A minibinder against a Caproicibacter acetyltransferase domain

The surface that this binder covers on its target, a GNAT acetyltransferase domain protein from Caproicibacter, combines strands, helices and short loops. The strands present tyrosine rings, one helix offers methionines and alanines, and several acidic side chains give the patch a polar aspect.

Target sequence: MNFRYQYSLSVADYLRLRKAVGWKSVSERQARAAVEHSDYLVSAEADGRAVASARLVSDGGTVFYIADVMVDPAYQGGGVGKTMVSMILAQVRAMLEDGEMVRVNLMAAVGREPFYEKQGFVRHPSDQFGAGMSYTIEK

The starting design is a helical minibinder of 69 residues: NEAEILARLTPTEQRMVKRLARQTVRKGADPEEEFEKFLELIGPVGPSPETIALYLELYDIYLARFRAQ

Predicted structure:
Amino acid sequence: MNFRYQYSLSVADYLRLRKAVGWKSVSERQARAAVEHSDYLVSAEADGRAVASARLVSDGGTVFYIADVMVDPAYQGGGVGKTMVSMILAQVRAMLEDGEMVRVNLMAAVGREPFYEKQGFVRHPSDQFGAGMSYTIEK
Amino acid sequence: NEAEILARLTPTEQRMVKRLARQTVRKGADPEEEFEKFLELIGPVGPSPETIALYLELYDIYLARFRAQ
């Protein structure tokens, strides 16, 4: 199946994709912030709507994080996730000047680590870096 | 005109185009060549011609602005 790629995602489609992949809901304010404040965002359209998306949270300098790699289950297995990640990595490369280096981080869903390793991501902990750390805040 | 273009693009799209323009000026690169490279990154099936036209219009506005700095 061929996809049409966009650099935008509606709040409605973002929320629908989160639900489709089985993730907890977020508020409309949080969804709007995600789609509007990402430094780069790509979505894949099929059948007149977004069926996959991924986004980059970055300062354009030293922090680059891939978030919300989501593929509607009905469209999985067609390589769209790999394509979107590749597009994000190409955008990060385009942001760099000669001689610069950055690390692009993400948190893989359980069981998706091999998907990212095949694309050159390094699993943490490693010889050089410890485990990723998270802290939950509820208000 | 700028306000009308911005109203039709998301903040993420605006930021993406602004970054392209800033990098073009910083590198002293040919604007037409840099925009064509950007379009190639979209892949064979990307945004509509209308949306691409908005990207180009915004790109030209930012180029002029950054060159004036």

The complexes described here are computer models, and every binding outcome is predicted from them, not measured. At the start, the binder meets the target mainly through helix 2 and the end of helix 3. Each variant is built on the best design so far, the incumbent, and compared with it. All changes are in the binder.

Under M16L, predicted affinity for the target goes down sharply. Met16, on helix 2, lies against target Tyr7 and Tyr40, whereas the leucine variant cannot be placed reliably on the target. Both side chains are hydrophobic, but the shorter, branched leucine may be unable to follow the rings as flexible methionine does.

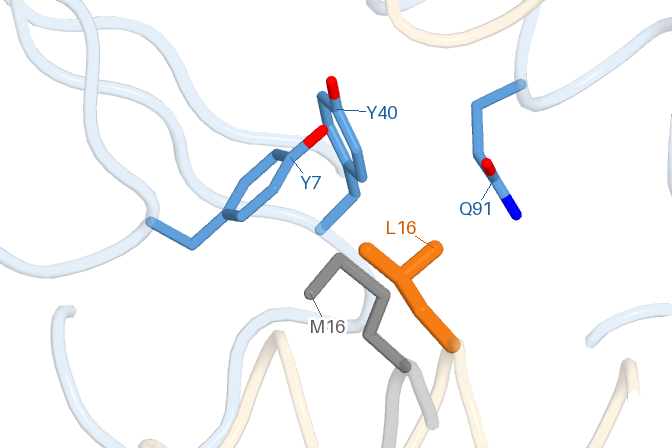
M16L is shown with the old side chain in gray, the new one in orange, and target Tyr7, Tyr40 and Gln91 in blue. Throughout, dashed lines are the polar contacts of just the one model drawn; the text counts only contacts that most of the models share.

Following R8K, the binder is predicted to bind about as strongly as before. Neither arginine nor lysine keeps a contact with the target from this helix 1 position, and the positive charge is preserved. The change is not kept.

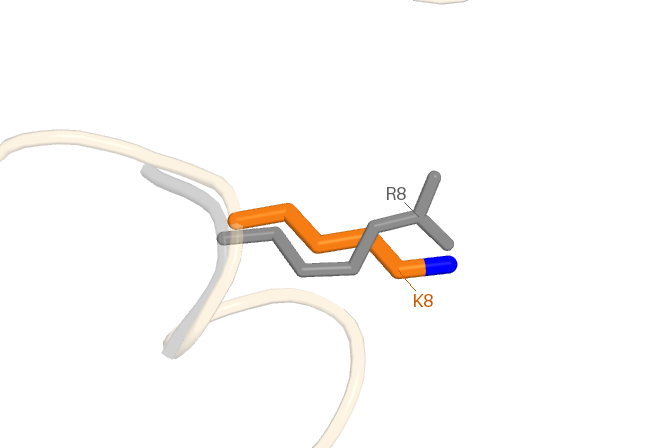
R8K is shown, with no target residue close enough to draw.

With Q23M, the modeled binder appears to bind about as tightly. On helix 2, Gln23 hydrogen-bonds to the backbone of target Met95, while methionine only grazes target Ala94 through Glu97. Other contacts are traded, including a backbone hydrogen bond to target Tyr7 that passes from binder Ile42 to Phe38. Gains and losses may cancel, and the starting design stays.

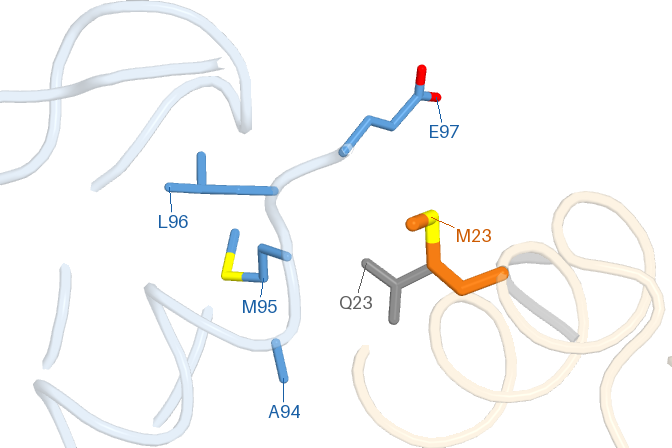
Q23M is shown beside target Ala94, Met95, Leu96 and Glu97.

With T10S and I42V in place, the target is predicted to be engaged less well than by the incumbent. The binder's loop residue Thr10 only brushes target Tyr7 and Ser8, while Ile42 on helix 3 rests against that tyrosine and makes a backbone hydrogen bond to it. Each change removes a methyl group, but the variant has no dependable model, and neither can be blamed alone.

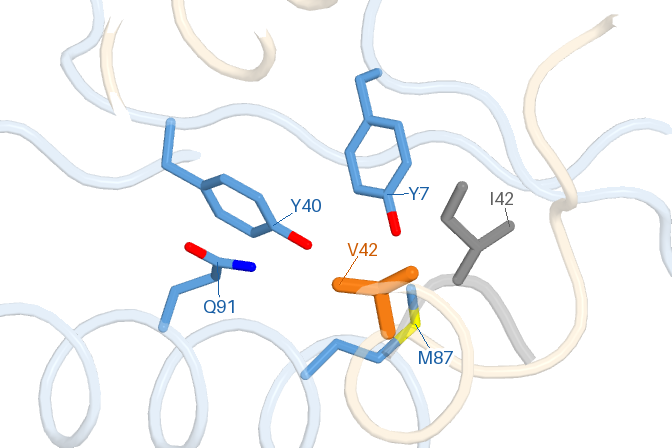
I42V is laid onto the earlier design's pose, beside target Tyr7, Tyr40, Met87 and Gln91.

The binder bearing P11L is predicted to stick to the target far better than the incumbent. Leucine, like proline, touches target Glu36 from the start of helix 2, but the binder shifts. Its Thr10 now lies against target Tyr7 and Ser8 and hydrogen-bonds to the Tyr7 backbone, while its Thr12 gives up bonds to the backbone of target Val35, Glu36 and Ser38. Replacing the rigid ring may allow a better seating. This variant becomes the incumbent.

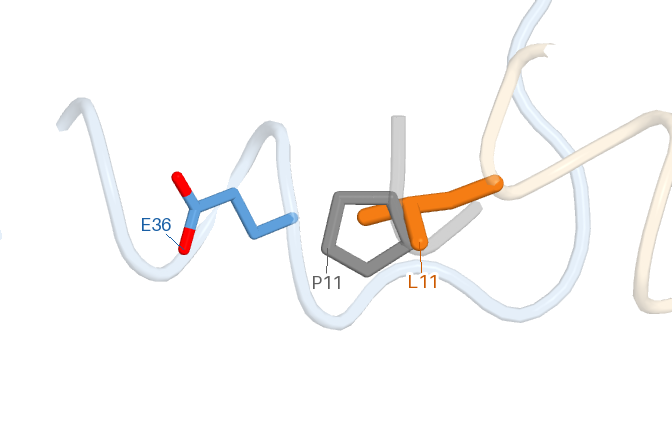
P11L is shown beside target Glu36.

Introduced into the incumbent, I5V and V45T produce a large loss in predicted binding. Ile5, on helix 1, has no lasting target contact, but Val45 on helix 3 sits among target Tyr5, Tyr7 and Met87. Burying a threonine hydroxyl there could be costly, although the changes are not tested apart and the variant's placement is uncertain.

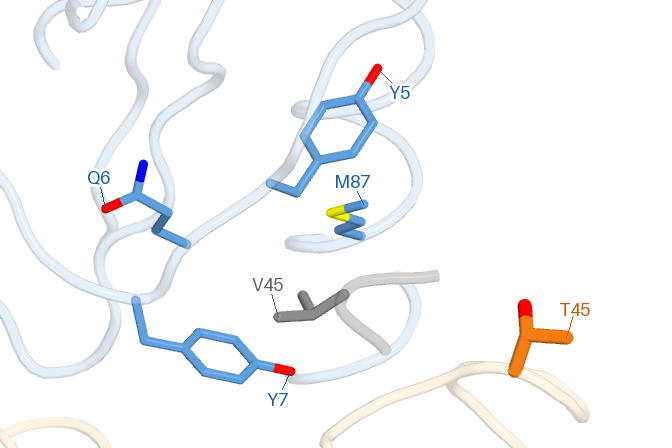
V45T is laid onto the earlier design's pose, beside target Tyr5, Gln6, Tyr7 and Met87.

Under Q23M, now alongside Leu11, computed affinity falls steeply. In this incumbent, Gln23 hydrogen-bonds to the backbone of target Ala94 and Met95, which a methionine side chain cannot do, and the variant yields no trustworthy complex. The shifted binder may depend more on these bonds than the starting design does.

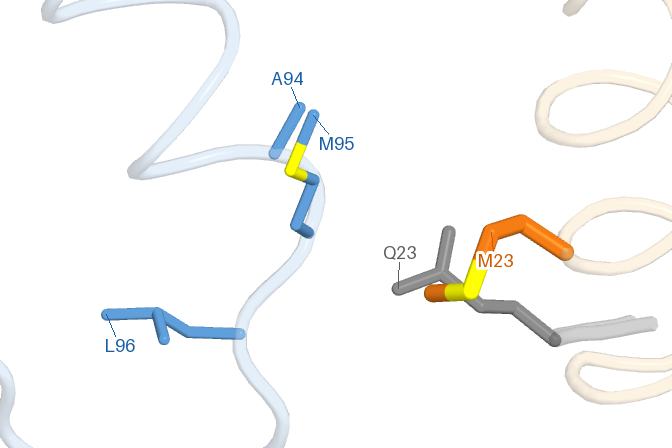
Q23M is shown beside target Ala94, Met95 and Leu96.

Following E57Q, the binder is expected to bind about as strongly as before. This helix 4 position holds no target contact with or without its charge. Binder Val45 loses touch with target Met87 at no evident cost, and the incumbent stays.

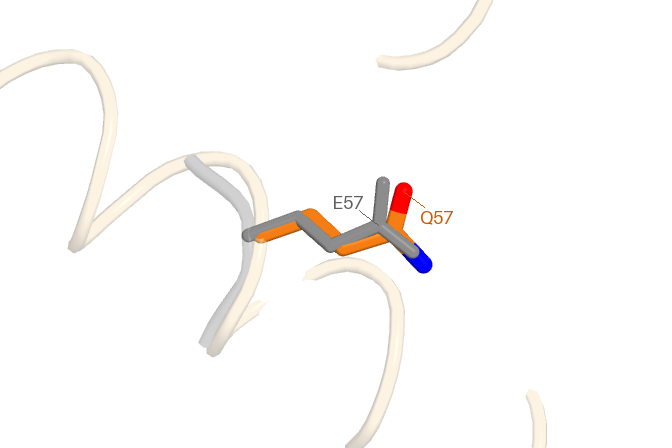
E57Q is shown, with no target residue within drawing range.

With T12F, the binder appears in the prediction to bind far less tightly. Thr12, on helix 2, fits against target Tyr7 and Tyr40 and hydrogen-bonds to the backbone of target Leu41. Phenylalanine lacks the hydroxyl and is probably too bulky for this space, and no reliable bound arrangement emerges.

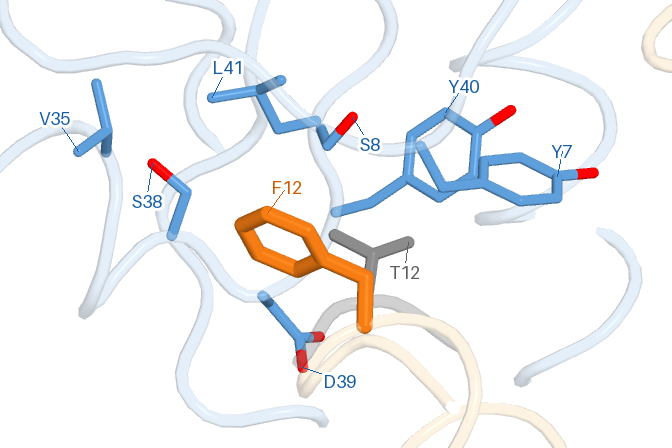
T12F is shown among target residues including Tyr7, Ser38, Tyr40 and Leu41.

With Q23A in place, predicted engagement of the target is poorer than the incumbent's. Alanine keeps no contact where glutamine bonds to the backbone of target Ala94 and Met95, presumably because it is too short to reach.

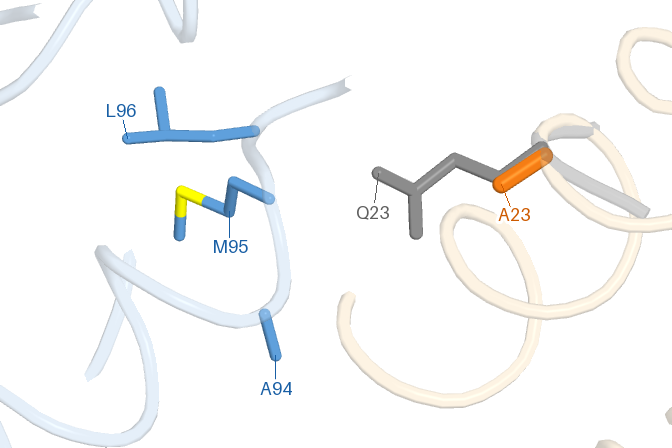
Q23A is shown beside target Ala94, Met95 and Leu96.

The binder bearing R26L is predicted to stick far worse than the incumbent. Arg26, on helix 2, lies against target Glu97 and forms a salt bridge with it. Neutral leucine cannot replace that charge pair, a likely reason for the loss, though the model leaves the variant's position unresolved.

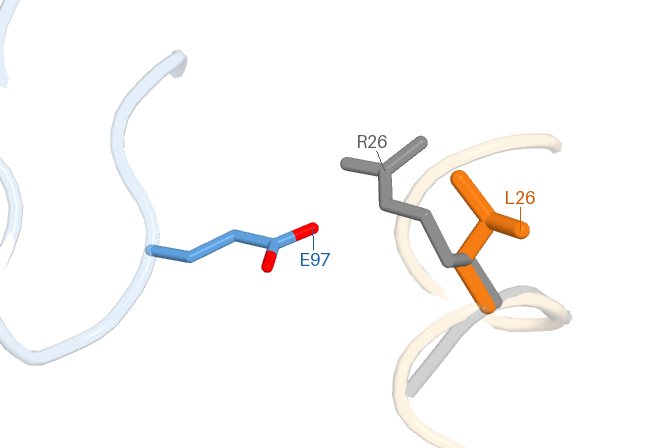
R26L is laid onto the earlier design's pose, beside target Glu97.

Introduced together, E36R and G43A produce a gain in computed binding. Neither helix 3 position makes a steady target contact before or after, and binder Pro44 draws back from target Met87, so the contacts do not explain the gain. Alanine favors a helix more than glycine does, and added positive charge might suit this acidic site, but neither effect is isolated. Both changes are carried forward.

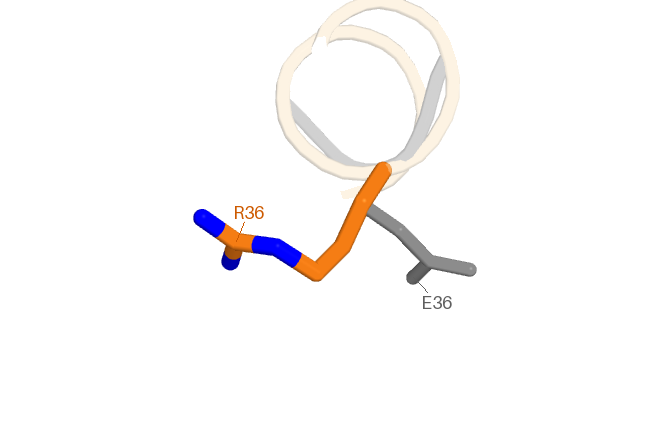
The binder's E36R is shown, with no target residue near enough to draw.

Under E57Q, repeated on the new incumbent, predicted affinity holds roughly steady. Again neither side chain engages the target, and the binder keeps Glu57.

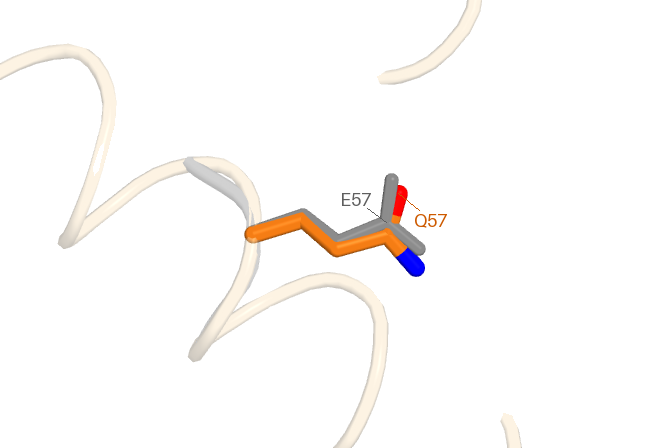
E57Q is shown, with no target residue close enough to include.

Following Q23M, now in the company of Leu11, Arg36 and Ala43, the binder is predicted to bind more strongly. It exchanges hydrogen bonds to the backbone of target Ala94 and Met95 for packing against Met95, and the change is kept. The same change has thus been neutral, very harmful and helpful. Its value seems to depend on whether the rest of the binder lets methionine settle against the target.

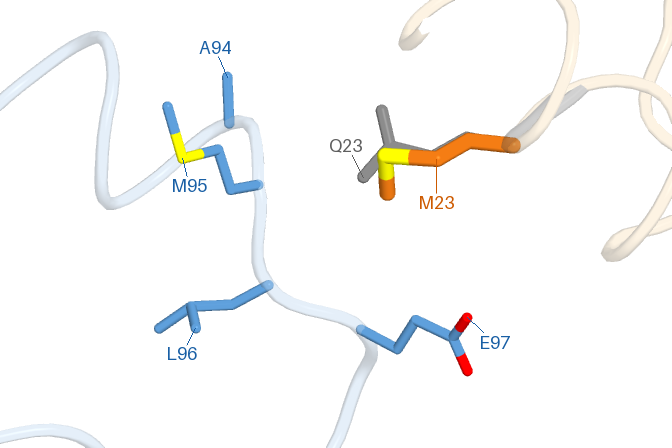
Q23M is shown with target Ala94, Met95, Leu96 and Glu97.

With P44H, the modeled binder appears to bind less tightly. Pro44, on helix 3, only skims target Tyr5 and Met87, while histidine lies against both and reaches target Thr83. The added contact does not explain the loss, though partly burying a polar ring may carry a cost.

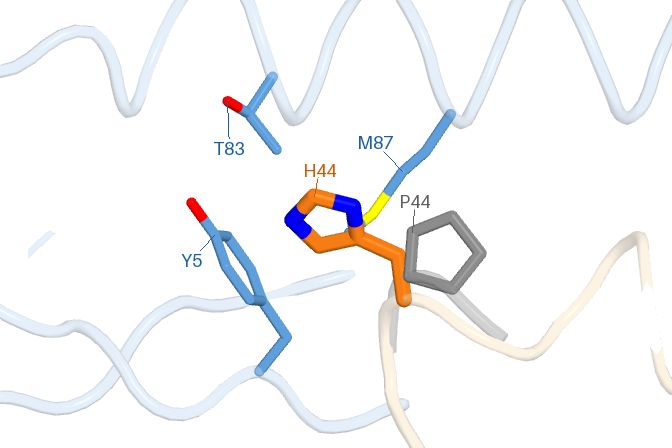
P44H is shown beside target Tyr5, Thr83 and Met87.

With R26F in place, the target is predicted to be engaged far less well than by the incumbent. The salt bridge to target Glu97 disappears, and phenylalanine finds no partner. The binder shifts and gains some contacts, but its Thr10 and Thr12 lose their hold on target Tyr7. Together with R26L, this suggests that hydrophobic bulk cannot stand in for the charge.

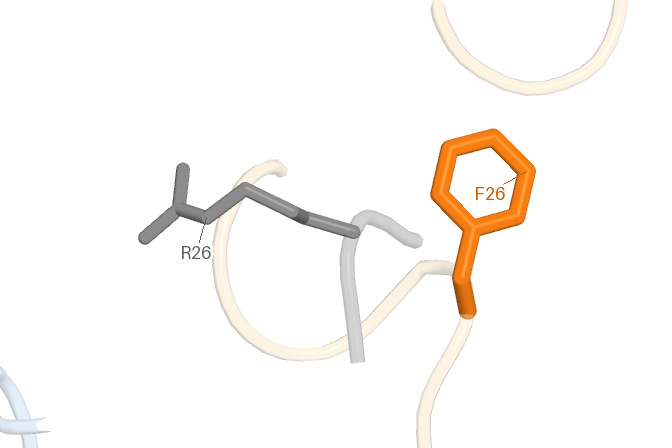
R26F is shown with the old binder laid onto the new pose and no target residue close enough to draw.

The binder bearing L41T is expected to stick far worse than the incumbent. Its Leu41, on helix 3, covers Ala90, Gln91 and Ala94 of a target helix. Threonine loses these contacts, and binder Met23 parts from target Met95. A small polar side chain probably cannot span the gap to the alanines.

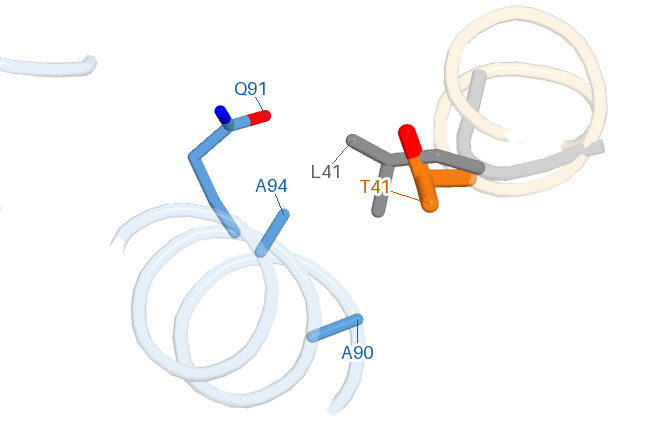
L41T is shown beside target Ala90, Gln91 and Ala94.

Introduced into the incumbent, R19M produces a loss in predicted binding. Arg19, on helix 2, forms a salt bridge with target Asp39 and leans on target Met95. Methionine touches target Ala94 and Met95 but forfeits the bridge, while binder Met16 and Met23 lose contact with target Gln91 and Met95, respectively. Arginine seems to serve through both its charge and its long stem.

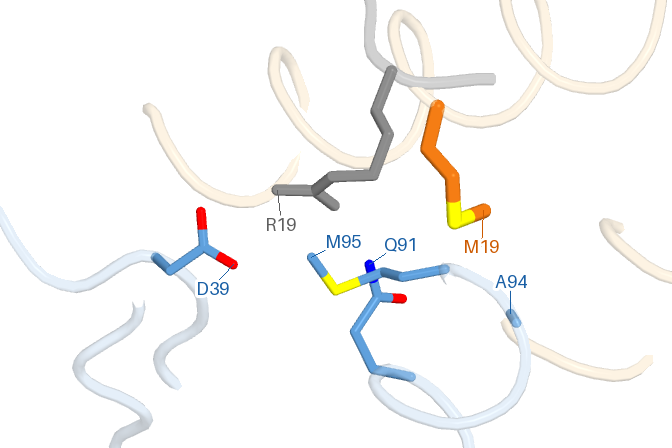
R19M is shown beside target Asp39, Gln91, Ala94 and Met95.

Under L41I, computed affinity goes down. Isoleucine scarcely reaches target Ala90, Gln91 and Ala94, which leucine covers. Since the two are hydrophobic isomers, shape is the likely cause: like threonine, isoleucine branches next to the backbone.

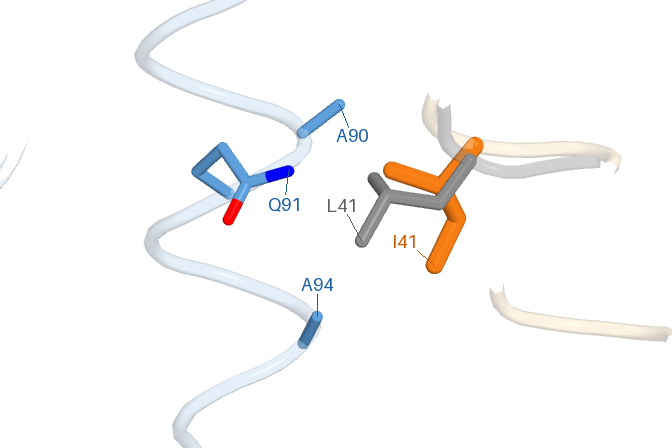
L41I is shown beside target Ala90, Gln91 and Ala94.

The best design overall carries P11L, Q23M, E36R and G43A. Its interface is modeled with confidence, and it is predicted to bind far better than the starting design.

Final sequence: NEAEILARLTLTEQRMVKRLARMTVRKGADPEEEFRKFLELIAPVGPSPETIALYLELYDIYLARFRAQ

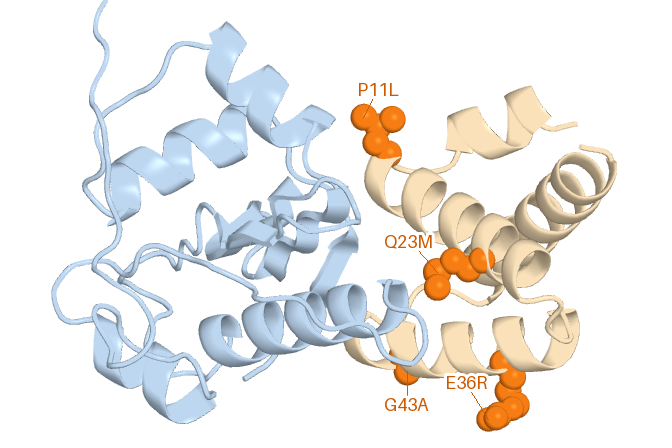
The whole final complex is shown with the target in pale blue, the binder in pale orange, and side chains that differ from the start as orange spheres.

Against this target, the predictions favor closely fitted packing supported by charge pairs. Target Tyr7 and Tyr40 are best met by a small, hydrogen-bonding threonine at binder position 12 and a flexible methionine at 16. Leucine is preferred to proline at 11, and comes with a closer fit of binder Thr10. Arginines at 19 and 26 answer target Asp39 and Glu97. On helix 3, leucine at 41 suits the target's alanine patch, and a nonpolar valine at 45 probably suits target Tyr5, Tyr7 and Met87. Methionine at 23 is favored only in the design that also carries the binder's Arg36 and Ala43, a pair that helps without steady target contact.

The predictions argue against bulk at binder position 12, leucine at 16, alanine at 23, branching next to the backbone at 41, histidine at 44, and hydrophobic replacements for either salt-bridging arginine.